Tuning a nanobody against a polyhydroxyalkanoic acid system protein

A surface that mixes greasy side chains with charges of both signs poses an awkward problem: a binder must shield the first from water without burying the second unpaired. This site on a polyhydroxyalkanoic acid system protein from Sphingomonadales was such a surface, and the binder was a nanobody (VHH). All structures and binding outcomes described here were computed, and none was measured.

Target sequence: MATPTVIDIPHTLGRDEAIRRMERGVGKLASHIPGGAATVTHSWPSAERLALTVATMGVEVPCTVDAEDNRLRVTLHLPGMVSLMSGPIAAIVEKQGERLMLDDKADRTI

Starting nanobody: QVQLQESGGGLVQPGGSLRLSCAASGFTSDDYITYWVRQAPEKGLEWVSTISDTGGRTYYKDSVKGRFTVSRDNAKNTLYLQMNSLKPEDAAQYYCAKVDPDEGLLPLLSGDLGYRGQGTQVTVSS

Predicted complex (target, then binder):
């Protein structure tokens, strides 16, 4: 089994606001999958932990997002060959997480 | 039209240094995730280093941490990889690649690199 890929996304919002943003983001993510290219399932094992699984064409990527006071901790379980691309995958996850944590009106206009 | 052109490869002795460059043209914005991959003979592609669109975050494969530094100059549309303390296992064809962060996650999960250049060869002789 490959070592999980861990991405820490800093924020200054505090845990409760980070959780609220995660709730909004996952709702939009779950509804915004173009053309059935992938399936995203999610659950909340606890108030501060979001569990996701992204499935596309026989590849499944389980992940968790943990909200903390000063960061989100994203853990991705990239299967075998996909783990060779962990760097660019992590960079995309970081950018999307940072976008979610921005304190501006962009989240409200979606 | 979008193009990526790698340069700066060459022959170096173990412990030596090289600086790779990747010139990008035709991209309409600088918010792409940009990264280096490499391929040694009889091996698959191996990710090396990634830099975020702003340059504020960098990621490295564990075996190159402390030896390689990725950077970008958005004004010049250029990505750099400074490689120090080179080892024989670093010998490979090095490619730069760009992926759209808004569309690129699913293609990456399926092995699609996004945009990629033709590469530049790094040879480390003992």
């Amino acid at each position: 089994m490959a070592t999980p890929t861990v991405i820490d996304i800093p924020h200054t919002l505090g845990r409760d606001e980070a959780i609220r943003r995660m709730e909004r983001g996952v709702g939009k993510l779950a509804s915004h999958i173009p053309g059935g290219a992938a399936t995203v399932t999610h659950s909340w094992p606890s108030a501060e932990r979001l569990a996701l699984t992204v499935a596309t064409m026989g590849v499944e990527v389980p992940c968790t997002v943990d909200a903390e006071d000063n960061r989100l901790r994203v853990t991705l379980h990239l299967p075998g060959m996909v783990s060779l691309m962990s760097g660019p995958i992590a960079a995309i996850v970081e950018k999307q997480g940072e976008r979610l944590m921005l304190d501006d009106k962009a989240d409200r206009t979606i | 039209q979008v193009q990526l052109q790698e340069s700066g490869g060459g022959l170096v002795q173990p412990g030596g240094s090289l600086r790779l460059s990747c010139a990008a043209s035709g991209f309409t914005s600088d918010d792409y995730i940009t990264y280096w991959v490499r391929q040694a003979p009889e091996k698959g592609l191996e990710w090396v280093s990634t830099i975020s669109d702003t340059g504020g975050r960098t990621y490295y494969k564990d075996s190159v941490k402390g030896r390689f530094t990725v950077s970008r100059d958005n004004a010049k549309n250029t990505l750099y990889l400074q490689m120090n303390s080179l080892k024989p296992e670093d010998a490979a064809q090095y490619y730069c690649a760009k992926v759209d962060p808004d569309e690129g996650l699913l293609p990456l999960l399926s092995g699609d690199l996004g945009y990629r250049g033709q590469g530049t060869q790094v040879t480390v002789s003992s």

Residues were numbered sequentially along each chain, without an antibody scheme. The target's helical face ran from nonpolar M85, P88, I89, A91 and I92 to charged E94, K95, E98 and R99, beside strands carrying V54, T56 and V61. The nanobody met it with its framework and its binding loops, CDR1, CDR2 and CDR3. Each mutant was made from the parent, the best design so far, and compared with it.

The CDR1 edit D31N left predicted affinity about the same. The aspartate had only grazed target K95, and the asparagine found no lasting partner, so the charge apparently mattered little here. The starting design remained the parent.

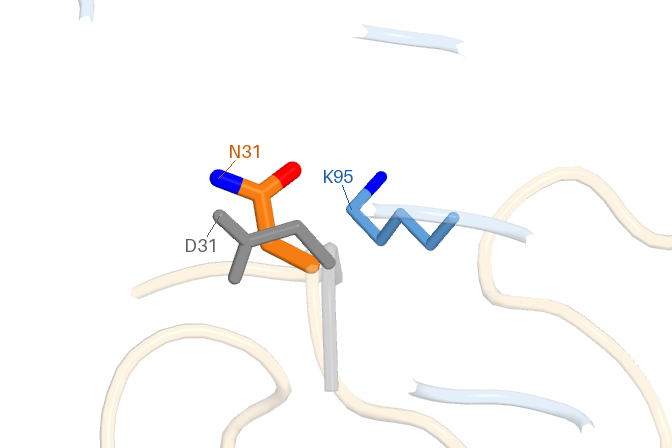
D31N near target K95, with the old side chain in gray, the new one in orange and the target in blue. Each close-up shows one of several predicted models, with close polar atoms joined by dashes; a bond that most other predictions lack is treated as absent in the text.

Y59Q+L109G made no appreciable difference to predicted affinity. In CDR2, Y59 had rested on target A91 and E94 and hydrogen-bonded to E94, whereas glutamine merely brushed the helix. In CDR3, glycine gave up the leucine's packing on target T56 and V61. Binder D31 gained a salt bridge to target K95, but the contacts did not fully explain why these losses were tolerated. Neither edit was kept.

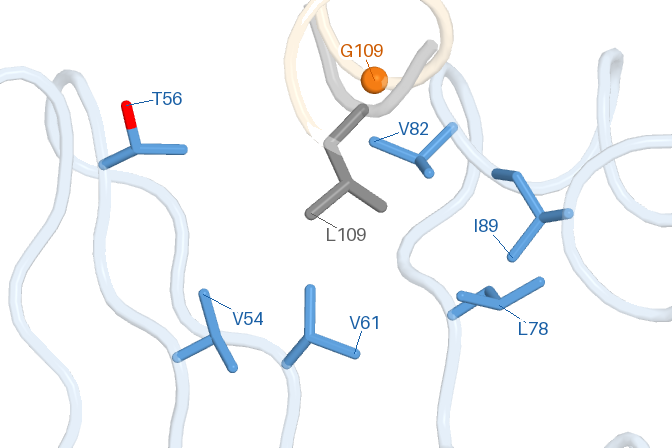
L109G with target V54, T56, V61, L78, V82 and I89.

With I33V+S110Q, predicted affinity held level. The smaller valine in CDR1 retained target A91 and added P88. In CDR3, serine had scarcely reached target T56, while glutamine hydrogen-bonded to it and also lay against M57. Added contacts thus did not guarantee a predicted gain, and the parent stood.

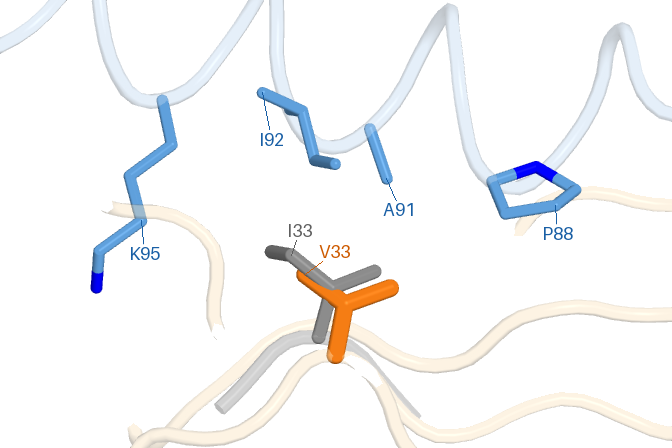
I33V beside target P88, A91, I92 and K95.

S52E+L108Q was expected to leave affinity essentially unchanged. In CDR2, serine had lacked a steady partner, and glutamate only skimmed target A91 and K95. In CDR3, glutamine exchanged the leucine's contact with target P88 for M85 and I92 while keeping I89. Elsewhere, a salt bridge to target K95 passed from binder D53 to D31, suggesting a rearrangement without net benefit. The mutant was set aside.

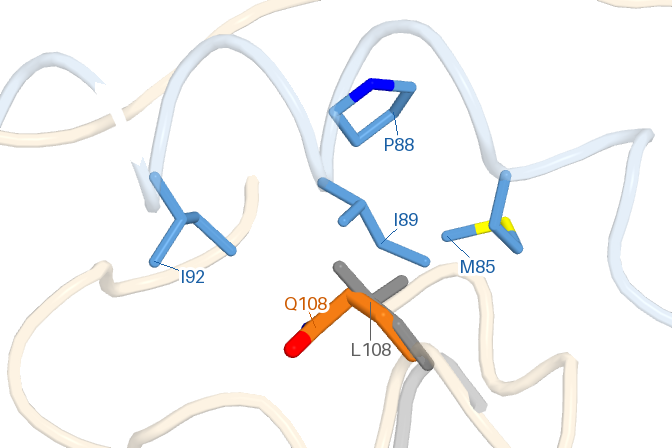
L108Q among target M85, P88, I89 and I92.

Predicted affinity fell with D53N+R57Y, and the parent was retained. These CDR2 residues had formed salt bridges, D53 with target K95 and R57 with target E94 and E98. The mutant could not be placed reliably on the target, so its contacts were unknown. Removing complementary charges was a plausible cause, though neither edit could be blamed individually.

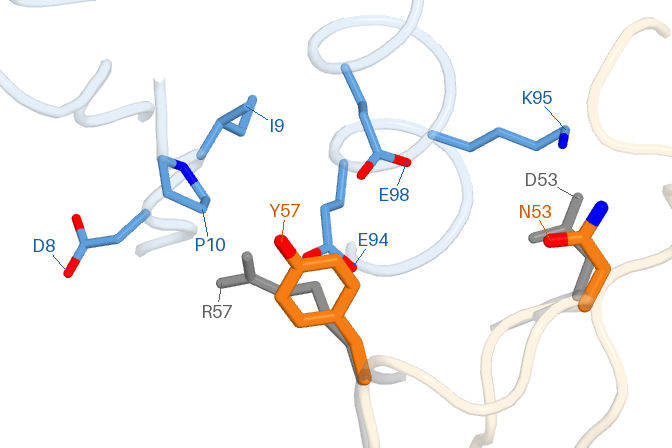
D53N+R57Y with target D8, I9, P10, E94, K95 and E98.

S52D+P101I was expected to enhance affinity, and this mutant became the parent. Where serine had made no steady contact, D52 packed against target K95 and formed a salt bridge with it. In CDR3, I101 preserved the proline's contact with target K95 and backbone hydrogen bond to Q96, and extended to R99. Binder D53 also gained a salt bridge to that arginine. Lysine and arginine have charged tips on hydrocarbon stems, so acids paired with a nonpolar neighbour probably suited both parts.

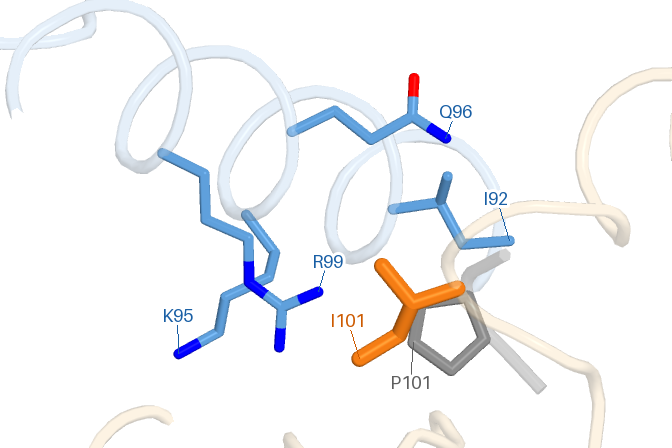
P101I alongside target I92, K95, Q96 and R99.

L109Y had little effect on predicted affinity. In this parent the leucine lay against target V54, V61 and I89, and tyrosine kept those contacts and added T56. The patch evidently had room for a ring, but the edit offered no clear advantage and was not adopted.

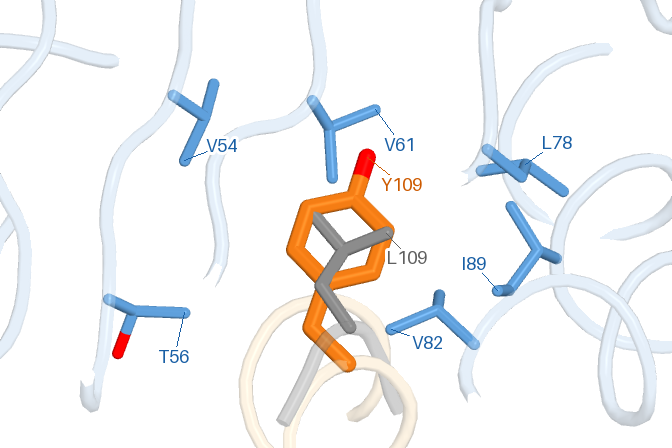
L109Y with target V54, T56, V61, L78, V82 and I89.

Predicted affinity stayed about where it was with I33V+S110A. Valine added target P88 to A91 and I92, and alanine touched target M57 as serine had, suggesting that the hydroxyl was dispensable. Binder Y35 lost its contact with target M85, and binder I101 with target R99. The parent was unchanged.

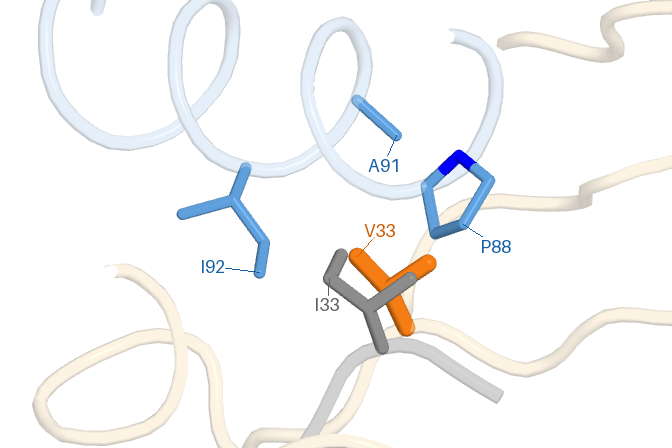
I33V next to target P88, A91 and I92.

I101S+L113K was expected to reduce affinity and was discarded. S101 hydrogen-bonded to target K95 and kept the backbone bond to Q96, but no longer covered R99. Further along CDR3, lysine still lay on target M85, placing a charge where leucine had offered a nonpolar match. Salt bridges from binder D31 to target R99 and from binder D52 to target K95 also disappeared. Either edit could have been responsible.

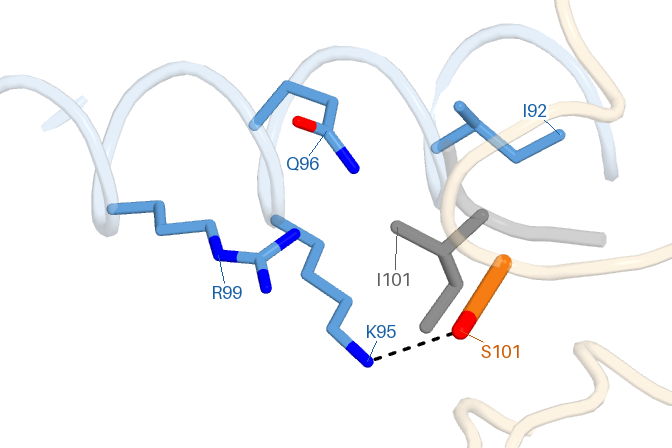
I101S with target I92, K95, Q96 and R99.

Predicted affinity rose with D31N+L109Y, and both edits were carried forward. In the parent, D31 had formed a salt bridge with target R99, which N31 replaced with a hydrogen bond. Y109 covered target V54, V61 and I89, as leucine had. Each edit had been neutral alone, although D31N was tested on an earlier parent. The gain might therefore have depended on the pairing or on the changed surroundings of binder position 31; the contacts did not settle it.

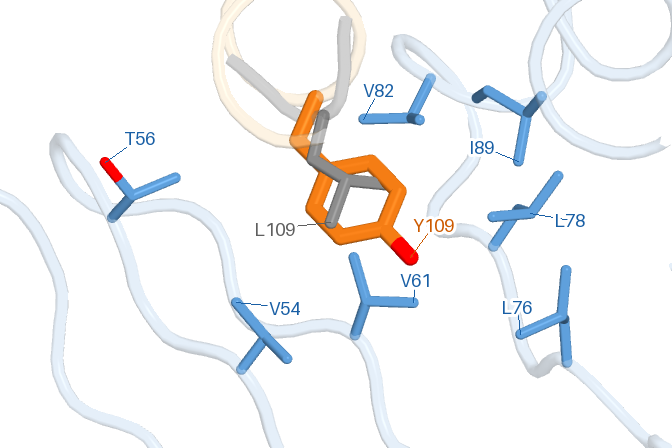
L109Y among target V54, T56, V61, L76, L78, V82 and I89.

G56D, in CDR2, brought no real change in predicted affinity. Neither glycine nor aspartate engaged the target consistently, although binder D53 gained packing against target K95. An extra acid without a partner seemed to offer little, and it was not kept.

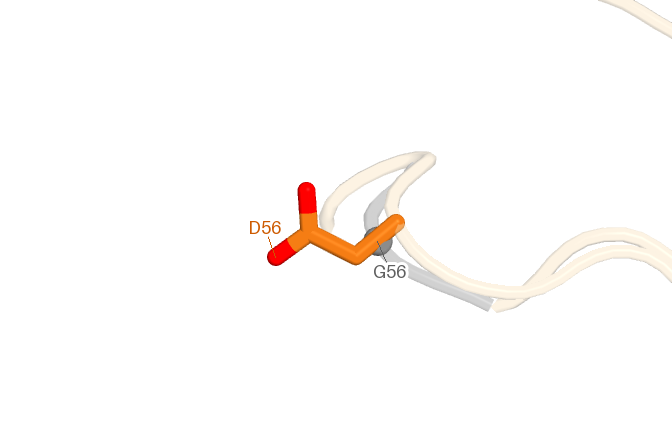
G56D, with no target residue close enough to be drawn.

The CDR3 edit V99I was expected to reduce affinity sharply, so valine stayed. Both side chains packed on target I92, but in the mutant binder Y109 lost target I89, while binder Y35 and T50 picked up target M85 and G87, respectively. Isoleucine is only one methylene larger, so a tight space in which extra bulk shifted the neighbours was a reasonable, though unproven, reading.

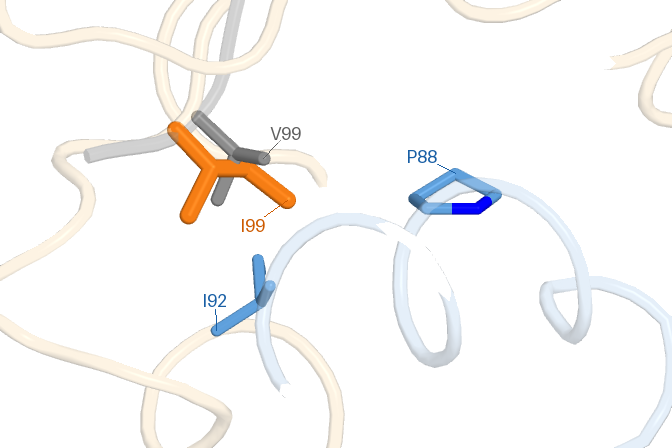
V99I beside target P88 and I92.

With D53P+L106F, predicted affinity fell steeply. In the parent, D53 had bridged target K95 and R99, and L106 in CDR3 had rested on target A38. No dependable binding arrangement emerged for the mutant. Proline removed a charge and might have distorted CDR2, while phenylalanine might have crowded the target loop. These effects could not be separated, and both edits were dropped.

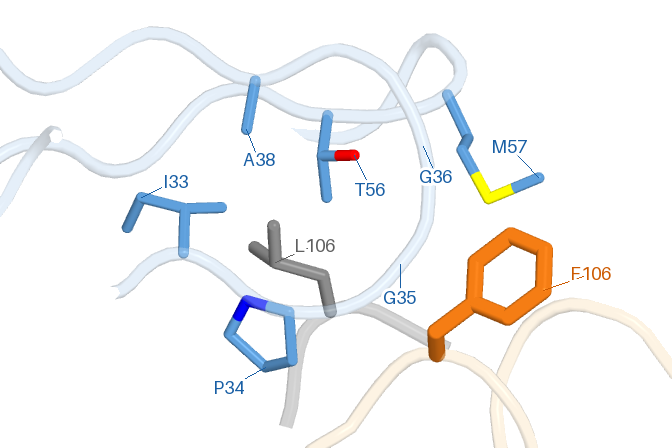
L106F with the target's I33, P34, G35, G36, A38, T56 and M57.

I101A+Y109L lowered predicted affinity, leaving the parent in place. Alanine retained target K95 and the backbone bond to Q96 but lost R99. Leucine reached only target V61, where tyrosine had also covered V54 and I89. The hydrogen bond from binder N31 to target R99 vanished too. Thinner packing at either position, or both, probably contributed.

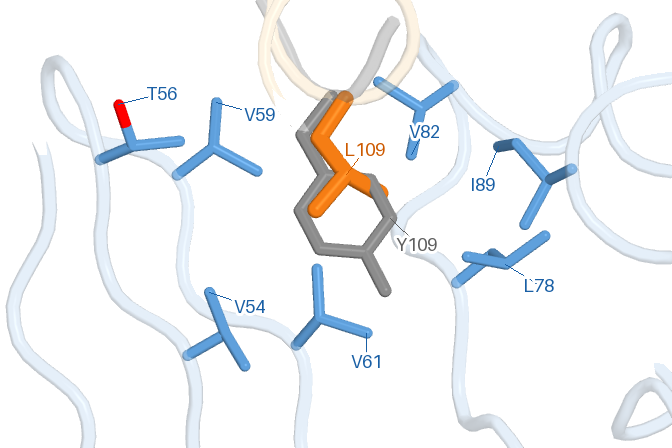
Y109L with target V54, T56, V59, V61, L78, V82 and I89.

I33F+Y109F was expected to reduce affinity and was not carried forward. F33 kept target A91 and I92 and spread onto K95, while binder D52 lost its packing on that lysine and binder R57 its packing on target E94. F109 touched the same residues as tyrosine. The larger CDR1 side chain may have disturbed CDR2, but a cost from removing the tyrosine hydroxyl could not be excluded.

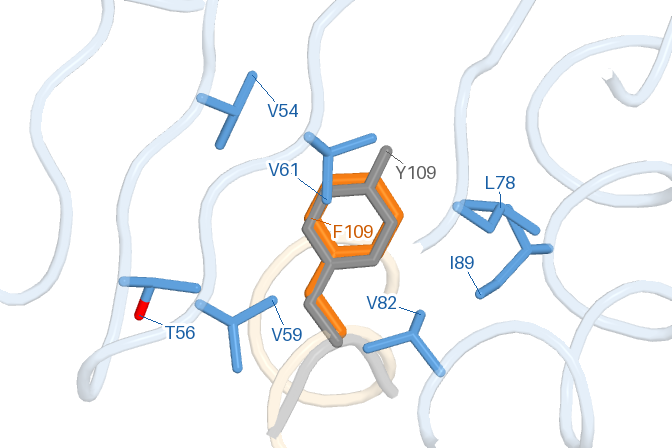
Y109F among target V54, T56, V59, V61, L78, V82 and I89.

I33V+T54S roughly matched the parent in predicted affinity and did not replace it. Valine traded target I92 for P88 while keeping A91, and in CDR2 serine only brushed target K95, as threonine had. The helix again appeared to accept either branched side chain at binder position 33.

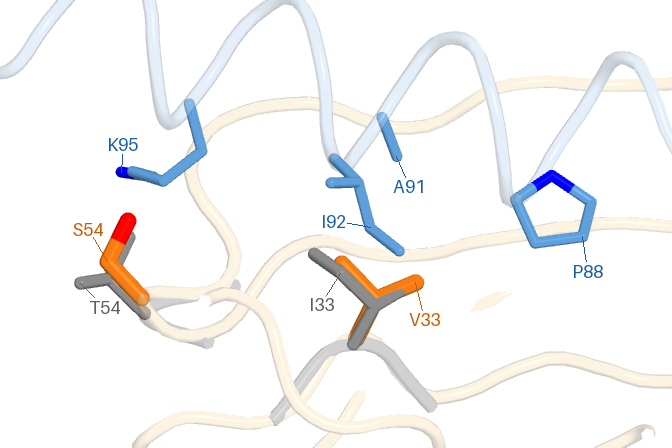
I33V+T54S near target P88, A91, I92 and K95.

Predicted affinity fell a long way with D52S, and the aspartate was retained. Serine lost both the packing and the salt bridge with target K95, and binder D53 lost its bridge to target R99. This single edit isolated the importance of D52 in this parent. Glutamate had formed no such bridge in an earlier double mutant, so placement of the charge probably mattered along with its sign.

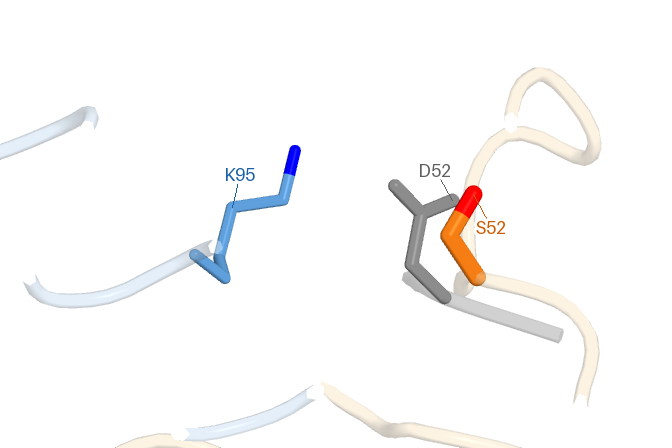
D52S beside target K95.

P107R, in CDR3, was expected to enhance affinity, and the mutant became the parent. Neither proline nor arginine made lasting contact with the target. Elsewhere, binder Y109 gained target V82 and binder V99 lost target I92. Replacing a rigid proline might have let the loop settle differently, but the contacts gave no direct explanation.

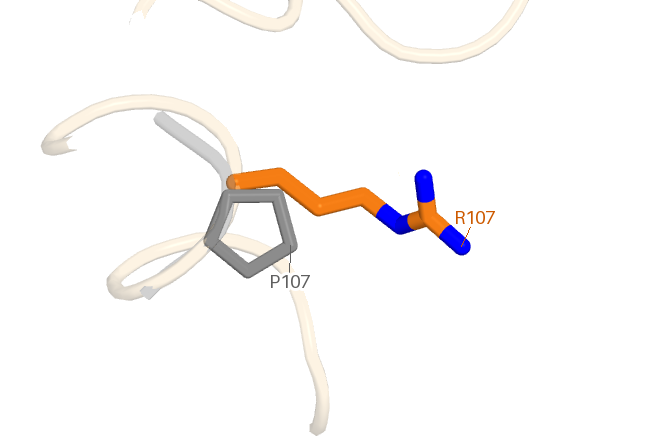
P107R, with no target residue near enough to be shown.

The best design overall carried D31N+S52D+P101I+P107R+L109Y. Its predicted affinity was far above that of the start, and its interface was modelled with confidence.

Final nanobody: QVQLQESGGGLVQPGGSLRLSCAASGFTSDNYITYWVRQAPEKGLEWVSTIDDTGGRTYYKDSVKGRFTVSRDNAKNTLYLQMNSLKPEDAAQYYCAKVDIDEGLLRLYSGDLGYRGQGTQVTVSS

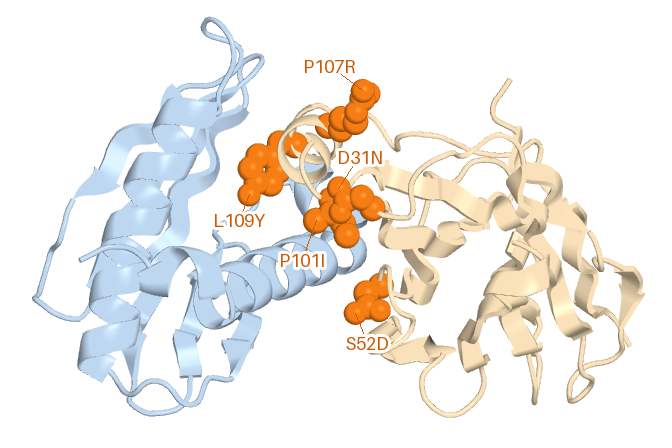
The whole final complex, with the target in pale blue, the binder in pale orange and side chains that differ from the start as orange spheres.

At the charged end of the site, the predictions favored well-placed opposite charges: binder D52 against target K95, D53 against target K95 and R99, and R57 against target E94 and E98. The evidence was most direct for D52. They also favored designs with nonpolar I101 lying along target K95 and R99, and with N31 hydrogen-bonding to that arginine.

Over the nonpolar surface, the favored designs supplied hydrophobic side chains of suitable size. Binder I33, Y35, V37, W47, L105, L108 and L113 covered the target helix from M85 to V93, with valine acceptable at binder position 33. Binder Y109 reached target V54, V61, V82 and I89, although its advantage appeared only in combination. Arginine was preferred to proline at binder position 107 despite having no steady partner.

The predictions argued most clearly against removing the acid at binder position 52 or enlarging V99 to isoleucine. More tentatively, because the edits came in pairs, they argued against stripping charge from binder positions 53 and 57, shrinking 101, charging 113, or placing phenylalanine at 33 or 106.